Researcher: Which surface of the target does this nanobody cover? The target is an HTH LytTR-type domain-containing protein from the Terrabacteria group, and the sequence may be one domain of it. Numbering runs sequentially along each chain.

Target sequence: MVRSLQVLPVHLDGEIRLLPLRDVLYCCAEGGRTRVVTAQGDHLSRWPLRLLAERLERARFFRAHRAYLVNLEHVRSIIPWTRNAYSLALDGRAEVPLSKHRVKPLRRSLGW

Starting nanobody, the first running best: EVQLVESGGGLVQAGGSLRLSCVASGISIGYHRMAWYRQPPGNERDWVATILLDVTYYADSVKGRFTVSRDNAKNTLYLQMNSLEPEDTATYYCWDKNYDIWGQGTLVTVSS

Modelled complex:
């Protein structure tokens, strides 16, 4: 079975480049736009993070923090580091904050 | 070689301010979870503040008085300390969680 290709449009030097979603580690808010982080580098989407989160809801992306949207395919562990602080360890040595209010939804989704 | 070097400590009167710097070399700190710890004389090392990406966390004893930040262009982590109290007297250490390395510390003395 061939997997469906899903892509995220980003802007680069006057062109619109199509990134495979599987290459995206996480996205973060940047001044009304979104920085898209991959292992090979960062890219810029014109869409604000809220709209990307809605568009990517069915693609196993999770809003871990009001400023961060993570690709669950790249999440390897959940780190509780202080009394009320969690983070997500991703591939590529990346680590993203998980806000307190998002812990229960993620726990329900992943079952821990 | 990977190093963290703290500076900016000194003697200050209660109510005063200091800004500590932690300059990293041999690594880029832009994405890392980094923290400030302090060790009061004769006591254990206590957590002060953490930064992960652009999200910051503080111990209750320093909230509203201390601000952690970083400047990726200078590869430097900062701790702005305001409204200093004698109980803030300690050697302050910078820690990079990703490499599990510590700086050598900078002494802050707050006189009454």
């Amino acid at each position: 079975m061939v997997r469906s290709l899903q892509v995220l449009p980003v802007h680069l030097d006057g062109e619109i480049r199509l990134l495979p979603l599987r290459d995206v580690l996480y996205c973060c808010a940047e001044g009304g736009r979104t920085r898209v982080v991959t292992a090979q580098g960062d890219h810029l989407s014109r869409w604000p993070l809220r709209l990307l989160a809605e568009r990517l809801e069915r693609a196993r992306f999770f809003r871990a923090h009001r400023a961060y949207l993570v690709n669950l395919e790249h999440v390897r562990s959940i780190i509780p580091w202080t009394r009320n602080a969690y983070s997500l360890a991703l591939d590529g040595r990346a680590e993203v904050p998980l806000s307190k209010h998002r812990v229960k939804p993620l726990r329900r989704s992943l079952g821990w | 070689e990977v190093q963290l070097v703290e500076s900016g400590g000194g003697l200050v009167q209660a109510g005063g301010s200091l800004r500590l710097s932690c300059v990293a070399s041999g690594i880029s700190i832009g994405y890392h979870r980094m923290a400030w710890y302090r060790q009061p004389p004769g006591n254990e090392r206590d957590w002060v503040a953490t930064i992960l990406l652009d999200v910051t966390y503080y111990a209750d004893s320093v909230k509203g008085r201390f601000t952690v930040s970083r400047d990726n262009a200078k590869n430097t982590l900062y701790l702005q300390m305001n409204s200093l109290e004698p109980e803030d007297t300690a050697t302050y250490y910078c820690w990079d969680k990703n490499y599990d390395i510590w700086g050598q510390g900078t002494l802050v003395t707050v006189s009454s």

Modeller: It covers a patch of β-strands. Y26, Y68, W81, A85, V96 and P97 give the target's patch a greasy, partly aromatic character, while D42 and E95 add negative charge and R35 and R93 positive charge. The binder meets it with all three CDRs: Y31 and R33 from CDR1, residues 50 to 57 from CDR2, and K97 and N98 from CDR3. Every structure and every binding change discussed here is a model's prediction; none has been observed in an experiment.

Researcher: The first design has two replacements, D to T at position 54 and Y to H at position 99. In the binder, D54 makes a backbone hydrogen bond to the target's Y68, and Y99 only grazes R93. Would it bind better or worse than the running best?

Modeller: Neither; the prediction is about the same, so the running best stays. T54 keeps the backbone bond and adds another hydrogen bond to Y68, while H99 still only grazes R93. The contacts don't explain why the extra bond brings no predicted gain.

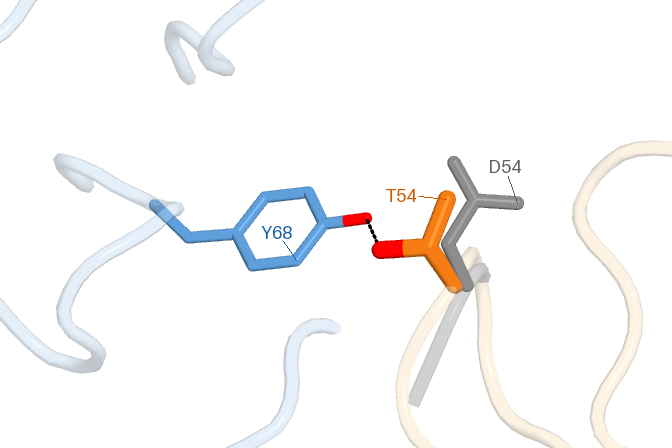
D to T at position 54 beside the target's Y68, with the old side chain in gray, the new one in orange and the target in blue. Here and below, any dashes link polar atoms that lie close in one sampled model; the discussion ignores those that don't recur across predictions.

Researcher: Next, T to M at position 50 with K to N at position 97. T50 packs against the target's W81, and K97 forms a salt bridge with E95. I'm curious whether this pair leaves the target bound more firmly.

Modeller: No, just as firmly, by the prediction; the running best is unchanged. M50 still packs against W81, and the binder's W47 now joins it there. N97 has no charge and makes only slight contact with E95. The added packing may offset the lost salt bridge.

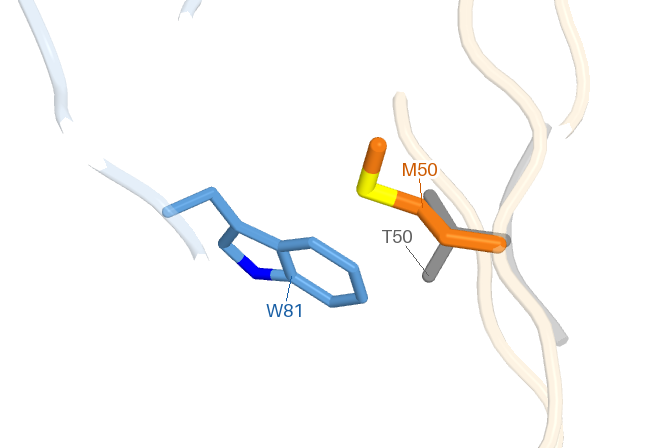
T to M at position 50, shown with the target's W81.

Researcher: Now L to F at position 52 and D to E at position 54. L52 packs on the target's E95, V96 and P97; D54 has its backbone bond to Y68. Beneficial, detrimental or neutral?

Modeller: Detrimental, and the predicted loss is large. The running best stays. The model finds no placement it trusts, so there are no new contacts to read. Both new side chains are larger, which may not suit a close fit, but the pair can't be separated.

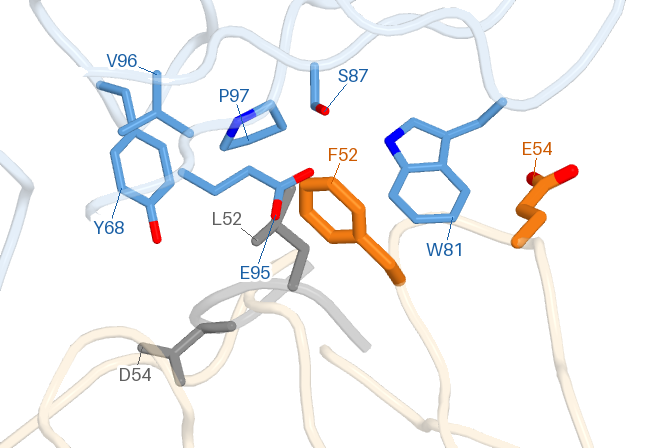
L to F at position 52 and D to E at position 54, near the target's Y68, W81, E95, V96 and P97.

Researcher: A single replacement: L to Y at position 53. L53 packs on Y26, Y68, V96 and P97 of the target. Does the change damage binding?

Modeller: It does; predicted binding suffers badly, and the running best is kept. No reliable pose emerges. Y is bulkier than L and carries a polar hydroxyl, which probably sits poorly in this greasy spot. Here the loss belongs to position 53 alone.

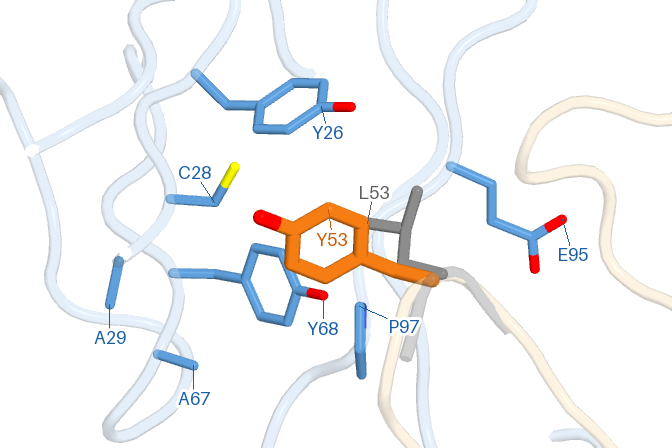
L to Y at position 53, laid onto the earlier design's pose, with the target's Y26, Y68, E95 and P97.

Researcher: K to R at position 97, on its own. K97 has the salt bridge with the target's E95. Is this a worse binder than the running best?

Modeller: No, it is predicted to bind about as well, and the running best carries on. R97 makes only light contact with I79 and E95, without a clear salt bridge. It does keep the positive charge, which may be enough beside E95.

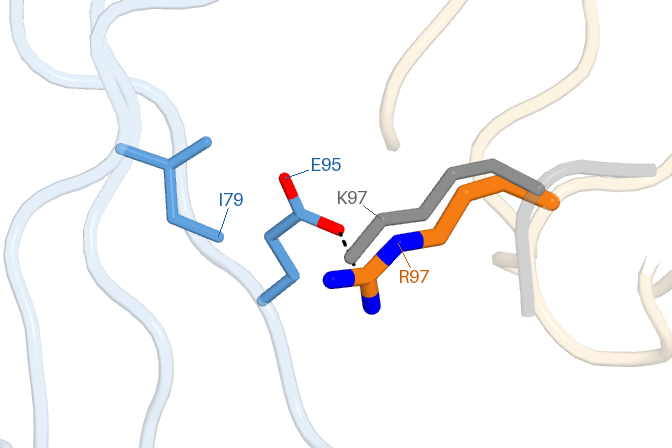
K to R at position 97, with the target's I79 and E95.

Researcher: V to M at position 55. V55 packs on the target's H65 and P97. Better or worse than the running best?

Modeller: Far worse, according to the prediction, so the running best stands. The model can't settle on an interface. M is also nonpolar but longer and more flexible, so size is the likelier problem than polarity.

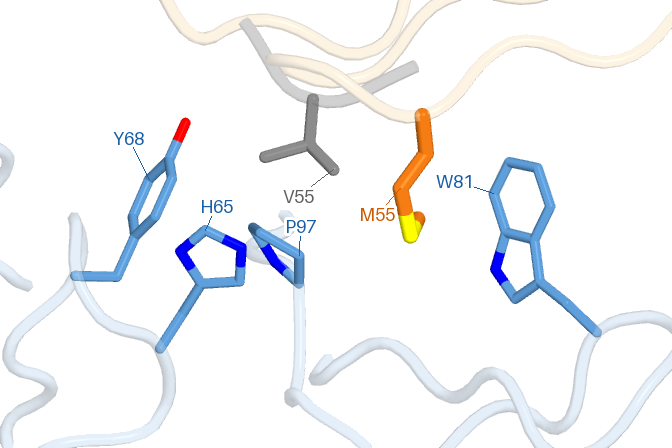
V to M at position 55, with the target's H65, Y68, W81 and P97.

Researcher: Two together: L to I at position 53 and D to Q at position 54. L53 packs on Y26, Y68, V96 and P97, and D54 bonds to Y68 through its backbone. Would the target be held more firmly?

Modeller: No, much less firmly in the prediction; the running best remains. The pose is too uncertain to give contacts. I is as greasy as L but shaped differently, and Q is longer than D and uncharged. Either could contribute.

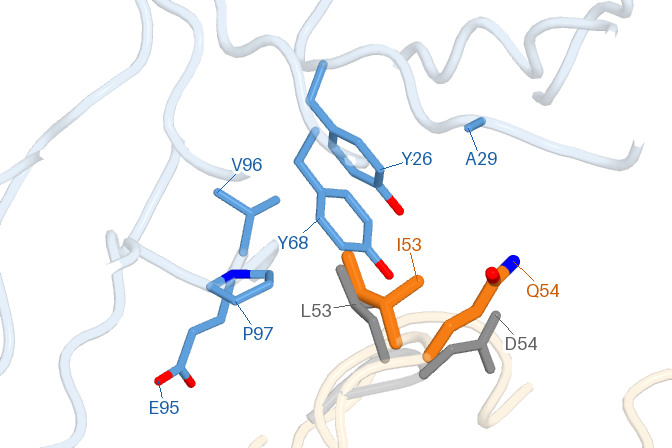
L to I at position 53 and D to Q at position 54, around the target's Y26, Y68, E95, V96 and P97.

Researcher: L to I at position 53 again, now with R to F at position 33. R33 packs on the target's W81 and E95 and forms a salt bridge with E95. Which label fits?

Modeller: Detrimental, with a large predicted drop. The running best stays. Again no dependable pose appears. F can't pair with E95's negative charge, a plausible part of the loss, though the change at 53 is mixed in.

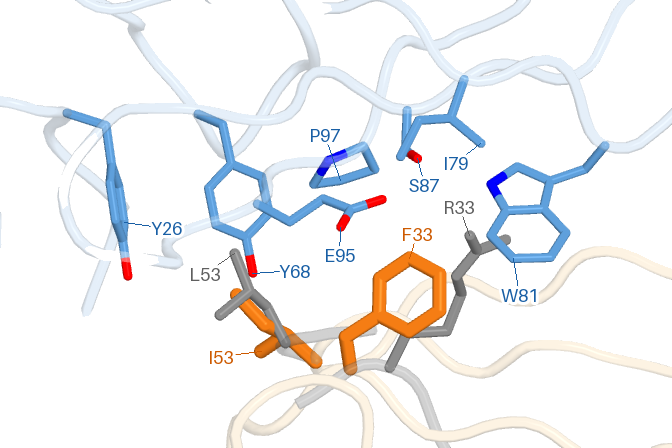
R to F at position 33 and L to I at position 53, with the target's Y26, Y68, W81, E95 and P97.

Researcher: Y to R at position 31 and Y to D at position 58. Y31 hydrogen-bonds to the target's D42; Y58 has no steady contact with the target. Does this damage binding?

Modeller: It doesn't; binding is predicted to improve, and this design becomes the running best. R31 forms a salt bridge with D42 and packs on V37, despite lying near the like-charged R35. D58 still has no steady contact. The opposite charges at 31 and 42 are the likely reason, though the two replacements weren't separated.

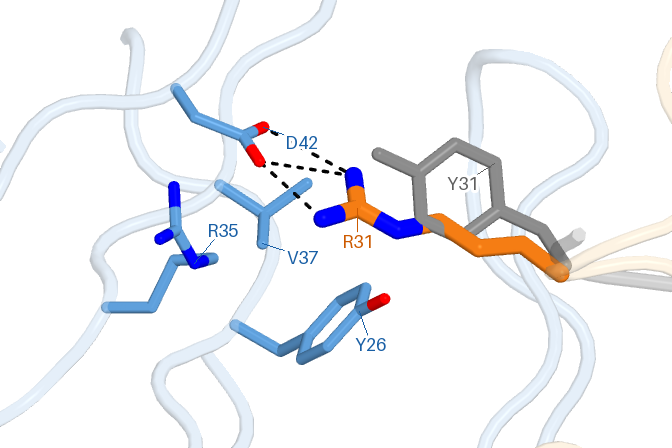
Y to R at position 31, with the target's Y26, R35, V37 and D42.

Researcher: From that new design, L to W at position 52 and N to H at position 98. L52 packs on E95, V96 and P97, and N98's side chain hydrogen-bonds to the backbone of the target's R93. Is it a worse binder?

Modeller: Yes, far worse by the prediction, so the running best holds. No pose is trustworthy. W is much larger than L and may not fit, but the change at 98 could also matter.

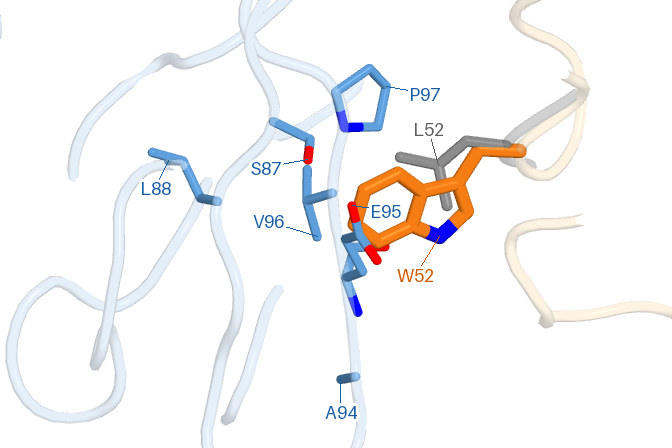
L to W at position 52, laid onto the earlier design's pose, with the target's E95, V96 and P97.

Researcher: K to E at position 97 alone. K97 pairs with the target's E95. Better or worse?

Modeller: Far worse, the model predicts, and the running best is retained. E97 has no steady contact with the target. Two negative charges, E97 and E95, should repel each other, whereas R and N at this position avoided that clash.

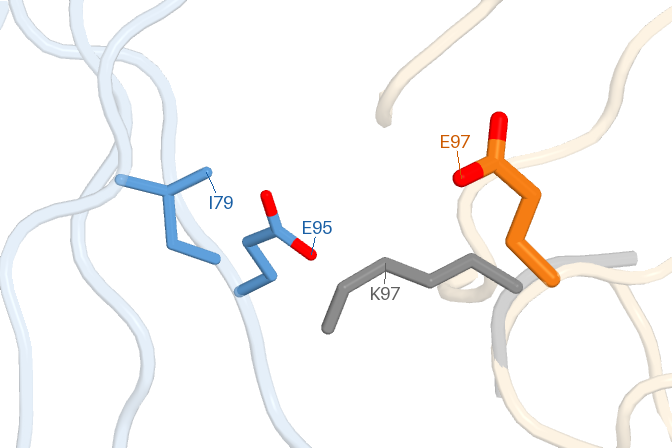
K to E at position 97, with the target's I79 and E95.

Researcher: R to D at position 31 and D to G at position 58. R31 has the salt bridge with D42 and packing on V37, near R35; D58 touches nothing steadily. Is the target bound more firmly?

Modeller: No, less firmly, the prediction says; the running best stays. D31 and G58 both lack steady contacts, and N98's bond to the backbone of R93 disappears too. D31 brings a negative charge towards D42, which probably hurts.

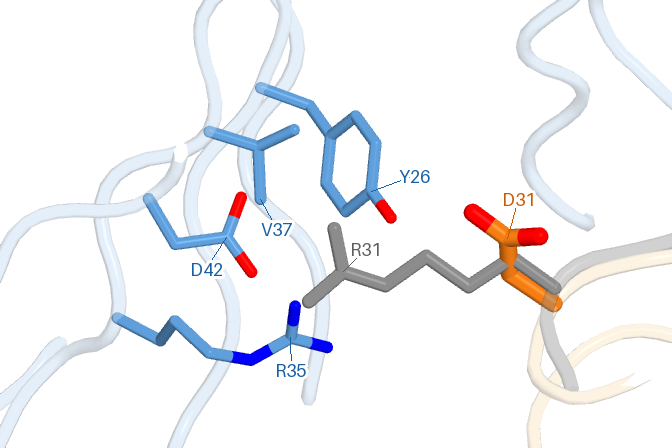
R to D at position 31, with the target's Y26, R35, V37 and D42.

Researcher: L to M at position 52 with Y to S at position 57. L52 packs on E95, V96 and P97; Y57 packs on the target's A85. Beneficial, detrimental or neutral?

Modeller: Detrimental, and strongly so in the prediction. The running best is untouched. The interface can't be placed with confidence. S is far smaller than Y and gives up its aromatic surface, but M at 52 may share the blame.

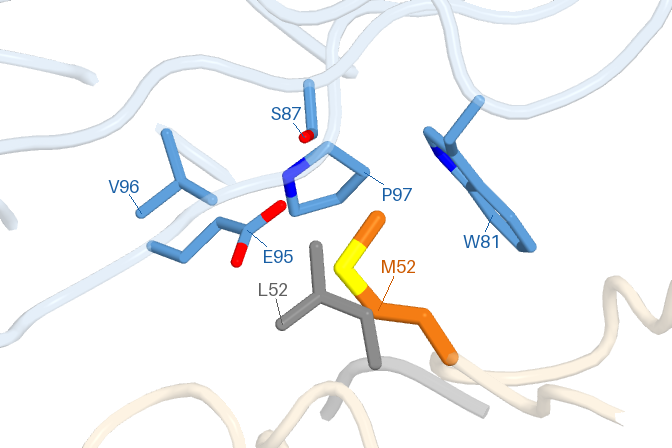
L to M at position 52, with the target's W81, E95, V96 and P97.

Researcher: Y to S at position 57 again, with T to R at position 50. T50 packs on W81 and Y57 on A85. Does that damage binding?

Modeller: It does; predicted binding falls sharply, and the running best stays. The model offers no firm pose. Lost packing at 57 and a bulky charge at 50 are both possible causes.

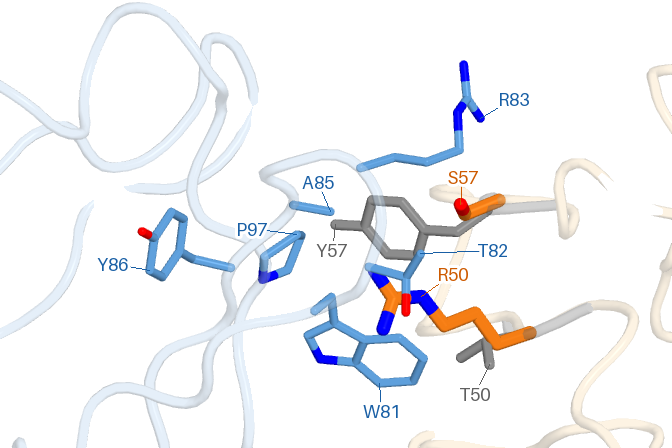
T to R at position 50 and Y to S at position 57, laid onto the earlier design's pose, with the target's W81, T82, A85 and P97.

Researcher: R to I at position 33 and Y to H at position 57. R33 packs on W81 and E95 and has its salt bridge with E95; Y57 packs on A85. A worse binder than the running best?

Modeller: Yes, much worse as predicted, so nothing is carried forward. Its pose is unreliable. I, like F earlier, can't replace R33's charge beside E95, though H57 may add to the loss.

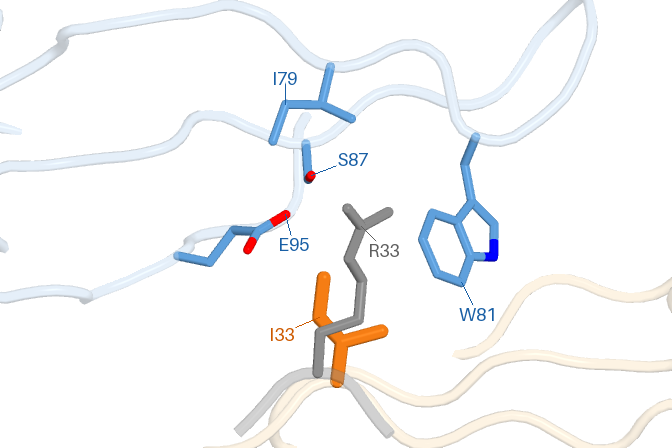
R to I at position 33, with the target's I79, W81 and E95.

Researcher: D to T at position 54, this time alone. In the running best, D54 makes only marginal contact with the target's Y68. Better or worse?

Modeller: Better, by the prediction, and it becomes the running best. T54 makes a backbone hydrogen bond to Y68 and a second hydrogen bond to the same residue. Those bonds probably help. The same replacement came out level earlier, but alongside H99 and with Y still at 31 and 58.

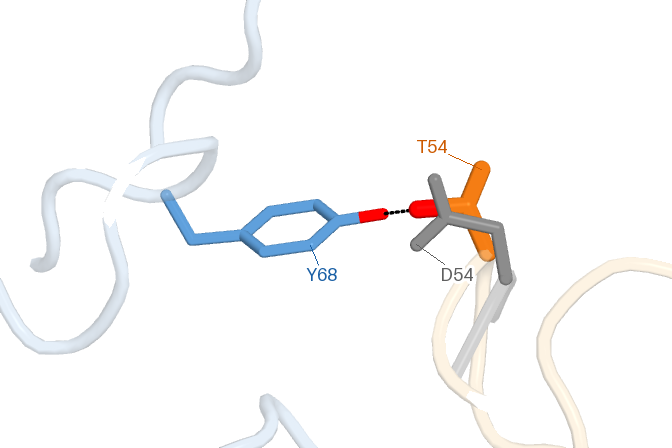
D to T at position 54 in the later design, with the target's Y68.

Researcher: T to Y at position 50. T50 packs on the target's W81. Does Y leave the target bound more firmly?

Modeller: No, less firmly in the prediction, and the running best stays. Y50 still packs on W81, but W47 loses its packing on T82. The larger ring may disturb its neighbour.

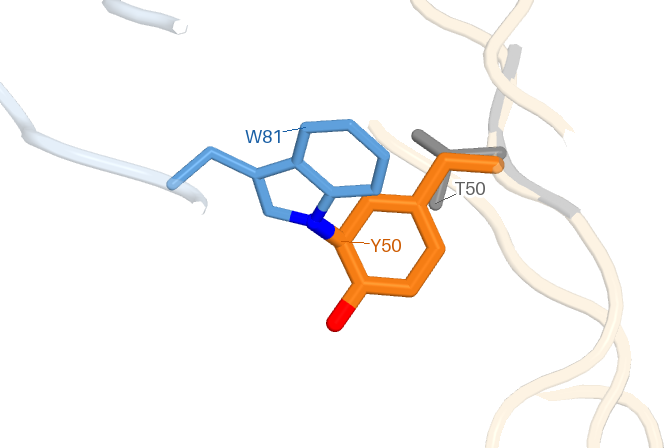
T to Y at position 50, with the target's W81.

Researcher: Which design is the overall best?

Modeller: The one carrying R31, T54 and D58. It is predicted to bind far better than the start, with moderate confidence in its interface.

Final nanobody: EVQLVESGGGLVQAGGSLRLSCVASGISIGRHRMAWYRQPPGNERDWVATILLTVTYDADSVKGRFTVSRDNAKNTLYLQMNSLEPEDTATYYCWDKNYDIWGQGTLVTVSS

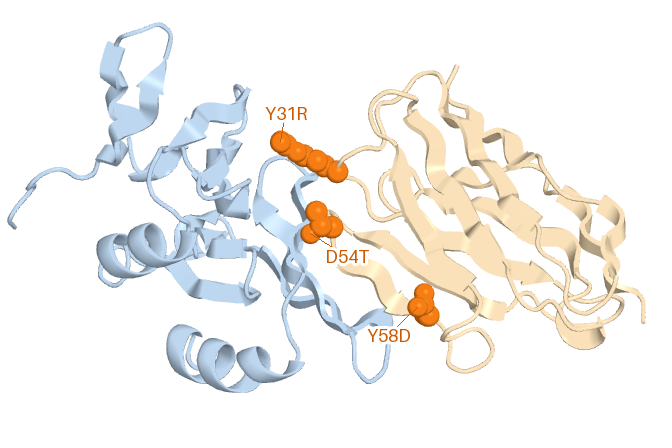
The whole final complex, target in pale blue and binder in pale orange, with the side chains that differ from the start as orange spheres.

Researcher: What does this target want from a binder?

Modeller: The predictions favor a compact, greasy CDR2 centre: L52 and L53 against V96 and P97, with L53 also reaching Y26 and Y68, and V55 against H65 and P97. Y at 53 and M at 55 each fail alone. Every change at 52 also fails, but always with a partner.

Around that centre, charge should complement the target. R33 faces E95, and its nonpolar replacements fail, though only in pairs. At 97, K and R are predicted equivalent, N is tolerated alongside M50, and E is to be avoided. At 31, R suits D42 and D does not, with the caveat that position 58 changed both times.

At 54, a small side chain that can hydrogen-bond to Y68 is favored: T helps in the later design, while the longer E and Q appear only in failed pairs. At 50, T packs on W81 without disturbing W47; M is tolerated alongside N97, and Y is worse. Y57 is best kept for its packing on W81 and A85, since S and H appear only in failures, again with partners.